Target: a CBS domain-containing protein from Alphaproteobacteria.

Target sequence: MYVSDILRNKGARIVSVKADDPVAEAIALLCSNRIGAVLVLDHQENIVGIFSERDIVRSVHRHGKALLDKPVGELMTSPVITCSPGDPVASIEGMMTANRFRHVPVVDGGRLVGMISIGDVVKHRIEEAQAEVDALRRYIAL

Starting binder: MSSSSKSLEERKRRLRKAVKRYLKEDYEASKKTGDKSLRLYALEEYSVDLLRFIYEVLKEEEN

In silico complex, binder last:
């Protein structure tokens, strides 16, 4: 199973903000899409950071009520580690668990083509386990 | 102090406790035995509710 297989199933839609957008806008996007991170892009669509639920939660104590108006660029994670469509999902899972990353952008030929989340990895594992169960059930029934 | 101010202070206390607990679990996720991917996934799933709570409390505080 490769990153490209996950992207084929989920699609290539990318949720993003600009570095000077307020944290409030990023929270709205994270909540409405039920995702844990957005990419931060510059005006030329280059990846300049990633802004996650971790970044927000770590910043609550420090900034209090001012947090919502802060620009995303002040609090985002940078630089961003990326992956390729040809990378094994197991390698991405290993990277996520070792470094506590939950999201990795996918770049192909210098072009942003999607993002892989820990939820995508877990969903893949559940689907594999279900497929094994279904195969056994068919074998036994025959 | 108004009823709203007292309610806000109570919700701020609950928020601070929830934030502290989340950050502790996040820090410890890679250190515990068991399925690390499921731990990270569970934290992400919980975070949507926590982010909504953060937004609501901080937005009320601005007023």

Every structure and effect described here is computed by prediction, not measured.

## Candidate 1

Q: Binder L40 rests against target T97, R102 and I118, while E45 and R52 make little contact. Do L40M, E45D and R52S weaken or strengthen predicted binding?

A: Neither; it's steady, and the starting binder remains the running best. M40 meets target M96, T97 and R100, so one hydrophobic side chain seems to stand in for another.

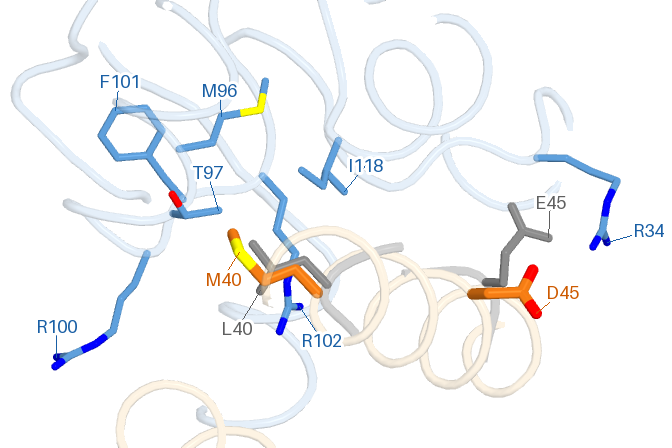
L40M and E45D with target M96, T97 and R100, showing old side chains in gray, new ones in orange and target residues in blue. Only one of the repeated predictions is pictured each time, with dashes for its possible hydrogen bonds; only those that persist from model to model count as bonds in the text.

## Candidate 2

Q: Binder I54 lies on target V57 and V60, L58 on G64, L67 and L68, and R52 grazes C31. Is the R52K, I54F, L58E version a better predicted binder than the running best?

A: No, it's far poorer, with no reliable placement on the target. Charge at 58 or bulk at 54 may disrupt this hydrophobic patch.

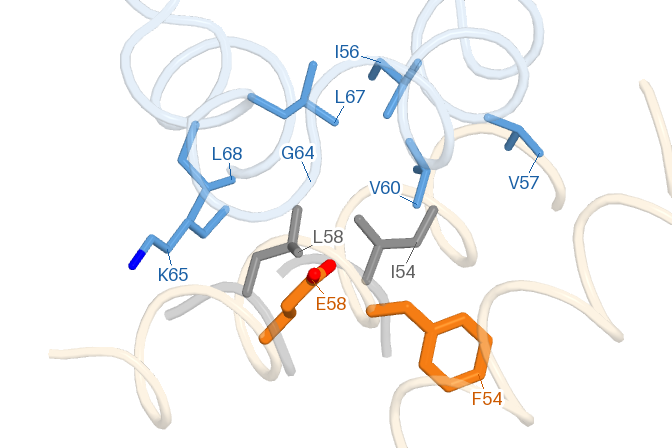
L58E and I54F overlaid on the earlier pose, with target V57, V60, L67 and L68.

## Candidate 3

Q: Binder Y41 covers target G119 and V122, while L58 and K59 both touch L68. Do Y41H, L58N and K59L sacrifice predicted binding strength?

A: Yes, a great deal, and the docking becomes uncertain. Polar asparagine probably suits the target's leucines poorly, though the other edits may contribute.

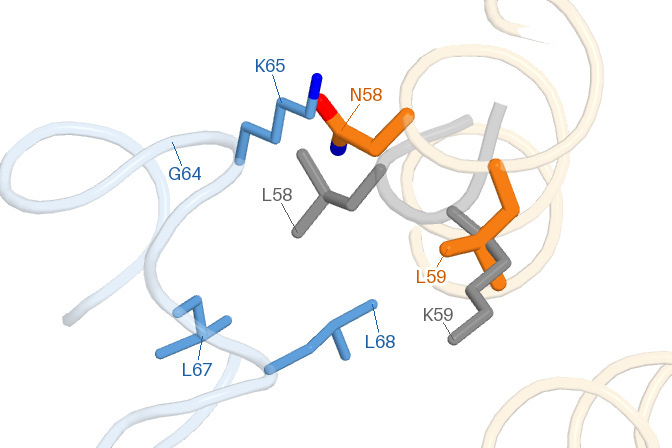
L58N and K59L with target L67 and L68.

## Candidate 4

Q: Binder D35 forms a salt bridge with target R125, L38 touches V122, and L43 touches R102. Good or bad for predicted binding: D35S, L38I and L43D?

A: Bad. I38 reaches target E93, I118 and V122, but S35 and D43 find no steady partner, and binder S37 loses its hydrogen bond to target E93. These losses may outweigh the added packing.

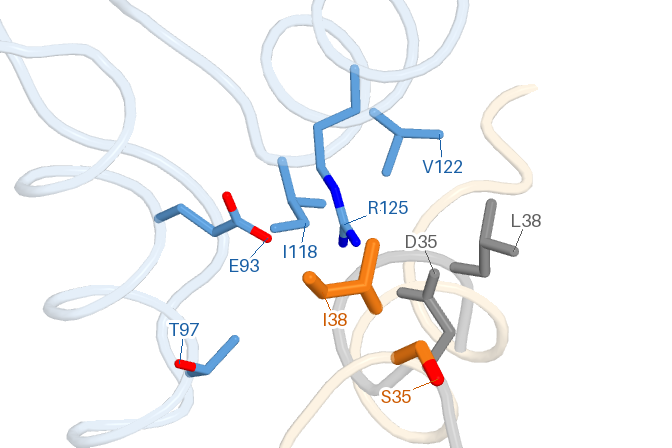
L38I and D35S with target E93, I118, V122 and R125.

## Candidate 5

Q: Binder Y41 sits on target G119 and V122, V48 grazes C31, and E62 lies near the similarly charged D69. Do Y41W, V48I and E62R help, hurt or leave predicted binding unchanged?

A: They help, and all are carried into the new running best. W41 extends to target K123, I48 packs against R34 and I35, and R62 touches L68 and forms a salt bridge with D69. Fuller packing and repulsion turned into attraction are both plausible causes.

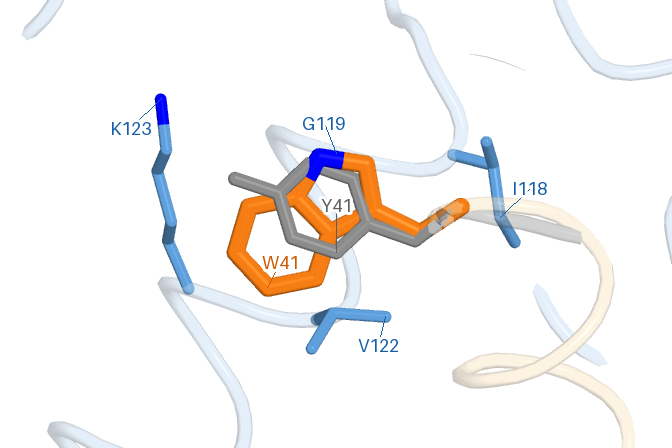
Y41W with target G119, V122 and K123.

## Candidate 6

Q: Binder Y22 hydrogen-bonds to target E53 and R102, L58 lies against L67 and L68, and R62 pairs with D69. With Y22M, L58A and R62Y, would predicted binding be poorer?

A: Yes, far poorer, with no dependable pose. Removing a hydroxyl, hydrophobic bulk and a positive charge probably weakens several sites at once.

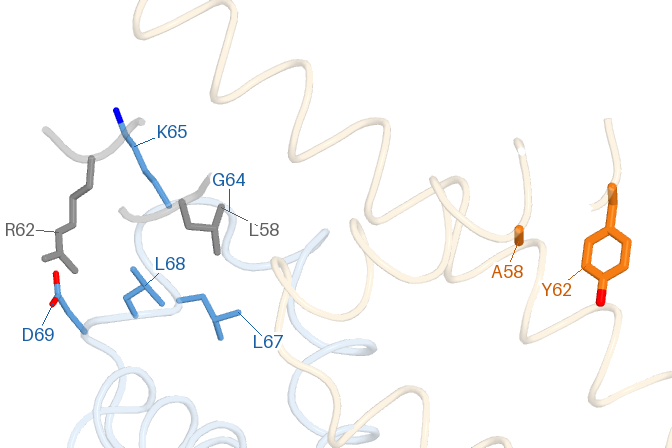
R62Y and L58A overlaid on the earlier pose, with target L67, L68 and D69.

## Candidate 7

Q: Binder L40 touches target T97, R102 and I118, K59 grazes L68, and A29 has no steady partner. Do A29I, L40E and K59E weaken or strengthen predicted binding?

A: They strengthen it, and all join the running best. E40 forms salt bridges with target R54, R100 and R102, while I29 only brushes R100 and E59 brushes L68. An acid among arginines is the likeliest explanation, although L40E is not tested alone.

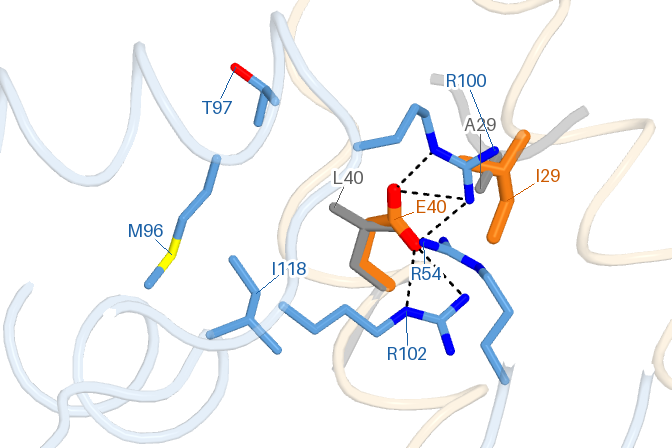
L40E and A29I with target R54, R100 and R102.

## Candidate 8

Q: Binder S37 hydrogen-bonds to target E93 and S47 to E53, while S5 has no steady contact. Does the S5E, S37G, S47G version outdo the running best in predicted binding?

A: No, it's far poorer. The binder shifts, both serine hydrogen bonds vanish, and binder Y22 loses target E53 too. The glycines may also loosen the binder's second helix.

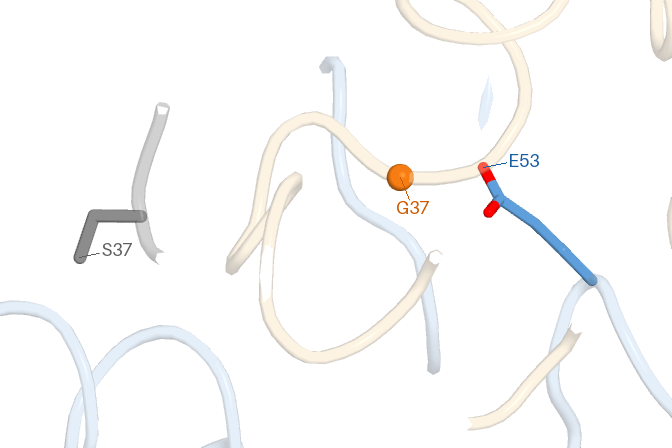
S37G with target E53, the old binder overlaid on the new pose.

## Candidate 9

Q: Binder S30 grazes target R100, K36 touches T97, and L38 grazes V122. Do S30A, K36R and L38E cost predicted binding strength?

A: Yes, strength is lost. R36 adds a hydrogen bond to the backbone of target T97, but binder D35 loses its salt bridge to target R125. E38 may be unwelcome beside the target's hydrophobic V122, though the contacts don't settle the cause.

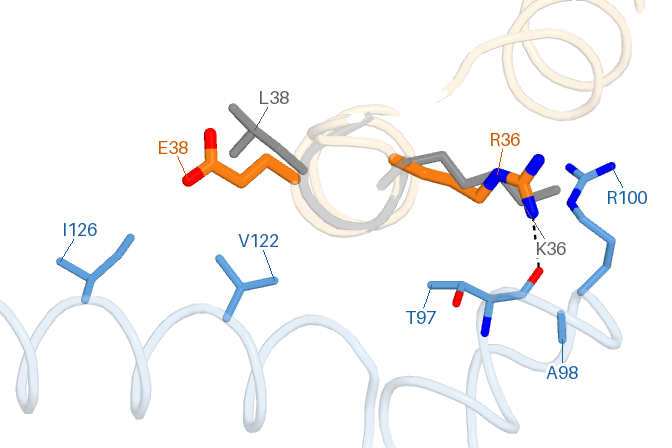
K36R and L38E with target T97 and V122.

## Candidate 10

Q: Binder Y27 has no steady partner, K36 touches target T97, and S37 hydrogen-bonds to E93. Are Y27E, K36R and S37G good or bad for predicted binding?

A: Neither, so the running best stands. R36 keeps target T97, and G37 only skims the surface. The hydrogen bond at 37 seems dispensable, which points toward S47G in candidate 8.

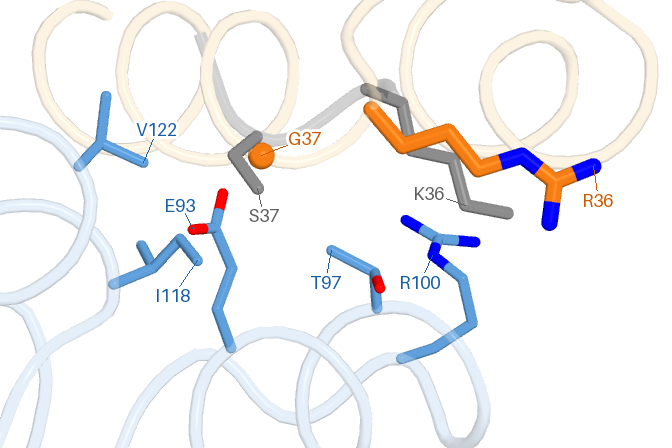
S37G and K36R with target E93 and T97.

## Candidate 11

Q: Binder D35 pairs with target R125 close to E93, S37 hydrogen-bonds to E93, and Y55 touches L68. How do D35N, S37G and Y55L rate for predicted binding: helpful, harmful or neutral?

A: Neutral, and they are not kept. L55 packs against target A24, I27 and A28, while N35 has no steady contact and G37 only light ones. Losing the salt bridge may be offset by relieving repulsion from E93.

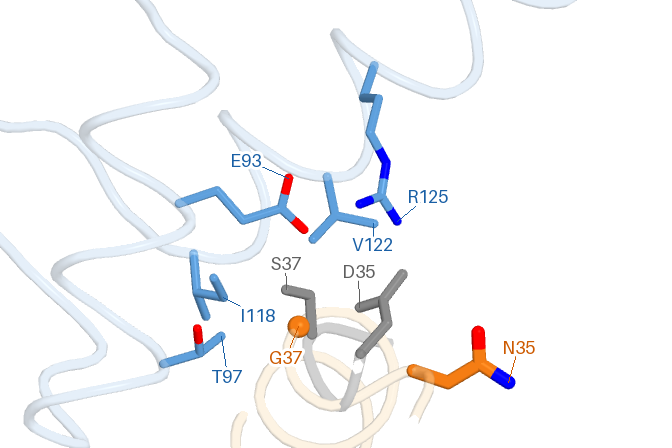
S37G and D35N with target E93 and R125.

## Candidate 12

Q: Binder L38 grazes target V122, E40 pairs with the arginine cluster, and L51 nestles against L30, E53 and I56. Suppose L38E, E40S and L51E were present: would predicted binding suffer?

A: Yes, severely, leaving no trustworthy pose. E51 would put an acid among hydrophobic residues and beside target E53, while S40 cannot form salt bridges. Either could be costly.

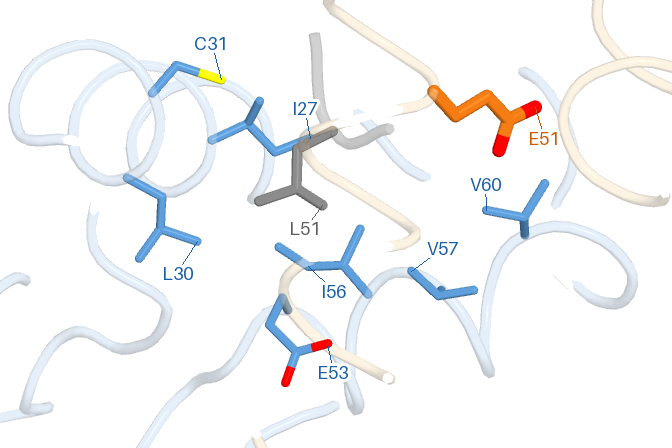
L51E overlaid on the earlier pose, with target L30, E53 and I56.

## Candidate 13

Q: Binder W41 covers target G119, V122 and K123, I48 meets R34 and I35, and I54 meets V57 and V60. Do W41L, I48V and I54W weaken or strengthen predicted binding?

A: They weaken it greatly, and the placement is uncertain. The smaller residues probably give up packing, while tryptophan may crowd the target's valines.

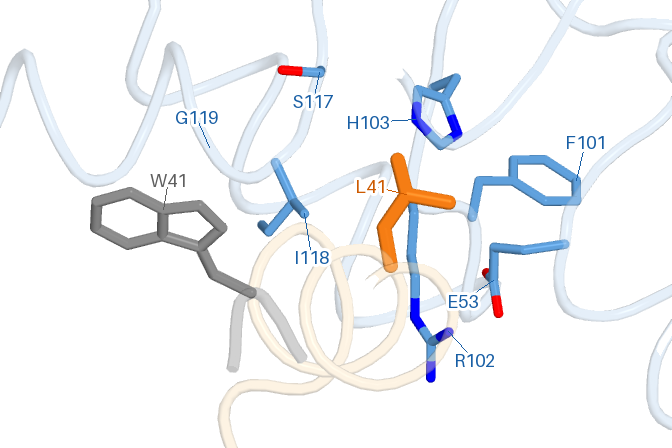
W41L overlaid on the earlier pose, with target I118 and G119.

## Candidate 14

Q: Binder K36 touches target T97, while I54 and L58 cover the patch spanning V57 to L68. Is the K36M, I54E, L58E version a better predicted binder than the running best?

A: No, it's far poorer and lacks a reliable pose. Burying glutamates against valines and leucines likely strips them of water without supplying charge partners.

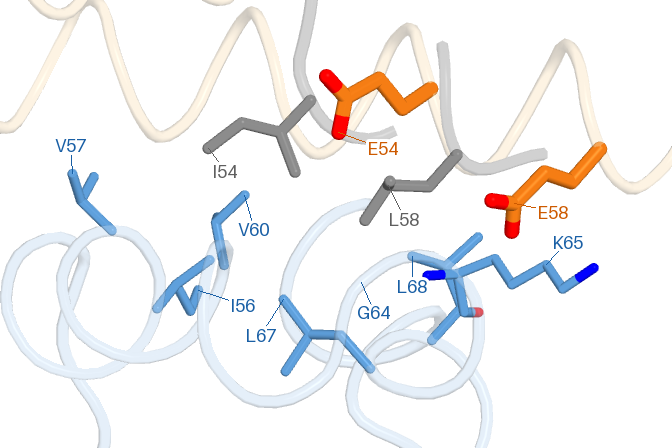
L58E and I54E overlaid on the earlier pose, with target V57, V60, L67 and L68.

## Candidate 15

Q: Binder D26 forms salt bridges with target R54, R58, R100 and R102, L38 grazes V122, and I54 lies on V57 and V60. Do D26N, L38N and I54F sacrifice predicted strength?

A: Yes, heavily, and no convincing pose emerges. N26 lacks the charge that suits the arginines, but I54F also appears in candidate 2, so the cause stays open.

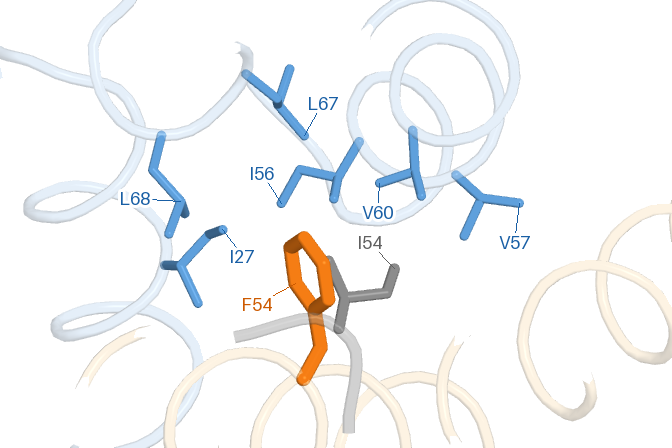
I54F with target V57 and V60.

## Candidate 16

Q: Binder D35 pairs with target R125, while S37 and S47 hydrogen-bond to E93 and E53 respectively. Good or bad for predicted binding: D35N, S37G and S47G?

A: Very bad, with the pose in doubt. Candidate 11 tolerates D35N and S37G, albeit alongside Y55L, so S47G is again the main suspect.

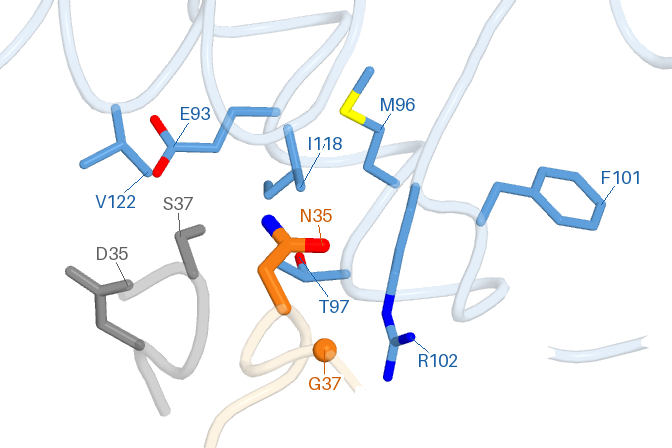
S37G and D35N overlaid on the earlier pose, with target E93 and I118.

## Candidate 17

Q: Binder E44 touches target G36 and hydrogen-bonds to H103, L50 touches V57, and L58 lies against L67 and L68. Do E44P, L50T and L58A help, hurt or leave predicted binding unchanged?

A: They hurt greatly, and the binder cannot be placed reliably. Proline may distort the helix, while threonine and alanine offer less hydrophobic surface.

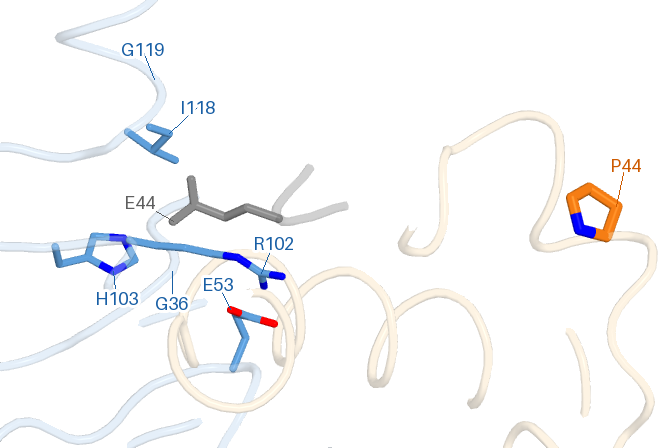
E44P overlaid on the earlier pose, with target G36 and H103.

## What the target wants

The overall best is candidate 7, which carries A29I, L40E, Y41W, V48I, K59E and E62R. It has a confidently modelled interface and far better predicted binding than the starting binder.

Final binder: MSSSSKSLEERKRRLRKAVKRYLKEDYEISKKTGDKSLREWALEEYSIDLLRFIYEVLEEERN

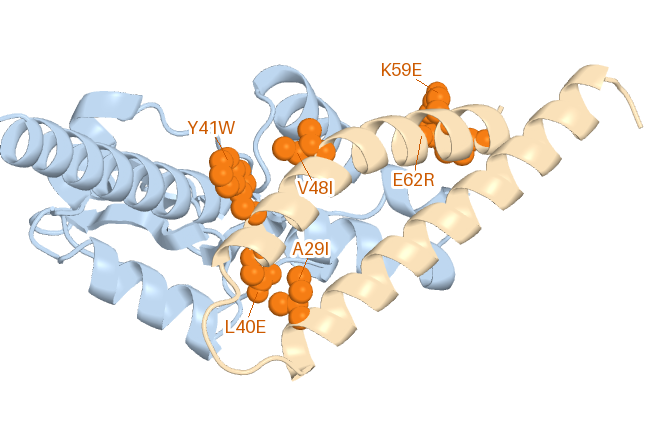
The final complex, with the target pale blue, the binder pale orange and the changed side chains as orange spheres.

The predictions favor acids at binder positions 26 and 40, facing the target's arginines, and aliphatic residues at 51, 54 and 58, covering the hydrophobic surface from target L30 to L68. They also favor keeping the hydrogen bonds from binder Y22 and S47 to target E53, and from binder E44 to target H103. Tryptophan at binder position 41, isoleucine at 48 and arginine at 62, opposite target D69, are favored as a group. Binder positions 35 to 37 and 55 appear more forgiving.

The predictions argue against charge at binder positions 51, 54 or 58, aromatic bulk at 54, a small or polar residue at 58, glycine at 47 and proline at 44. Replacing binder L38 also consistently accompanies a predicted loss. Because edits always come in groups, each single-position preference is an inference.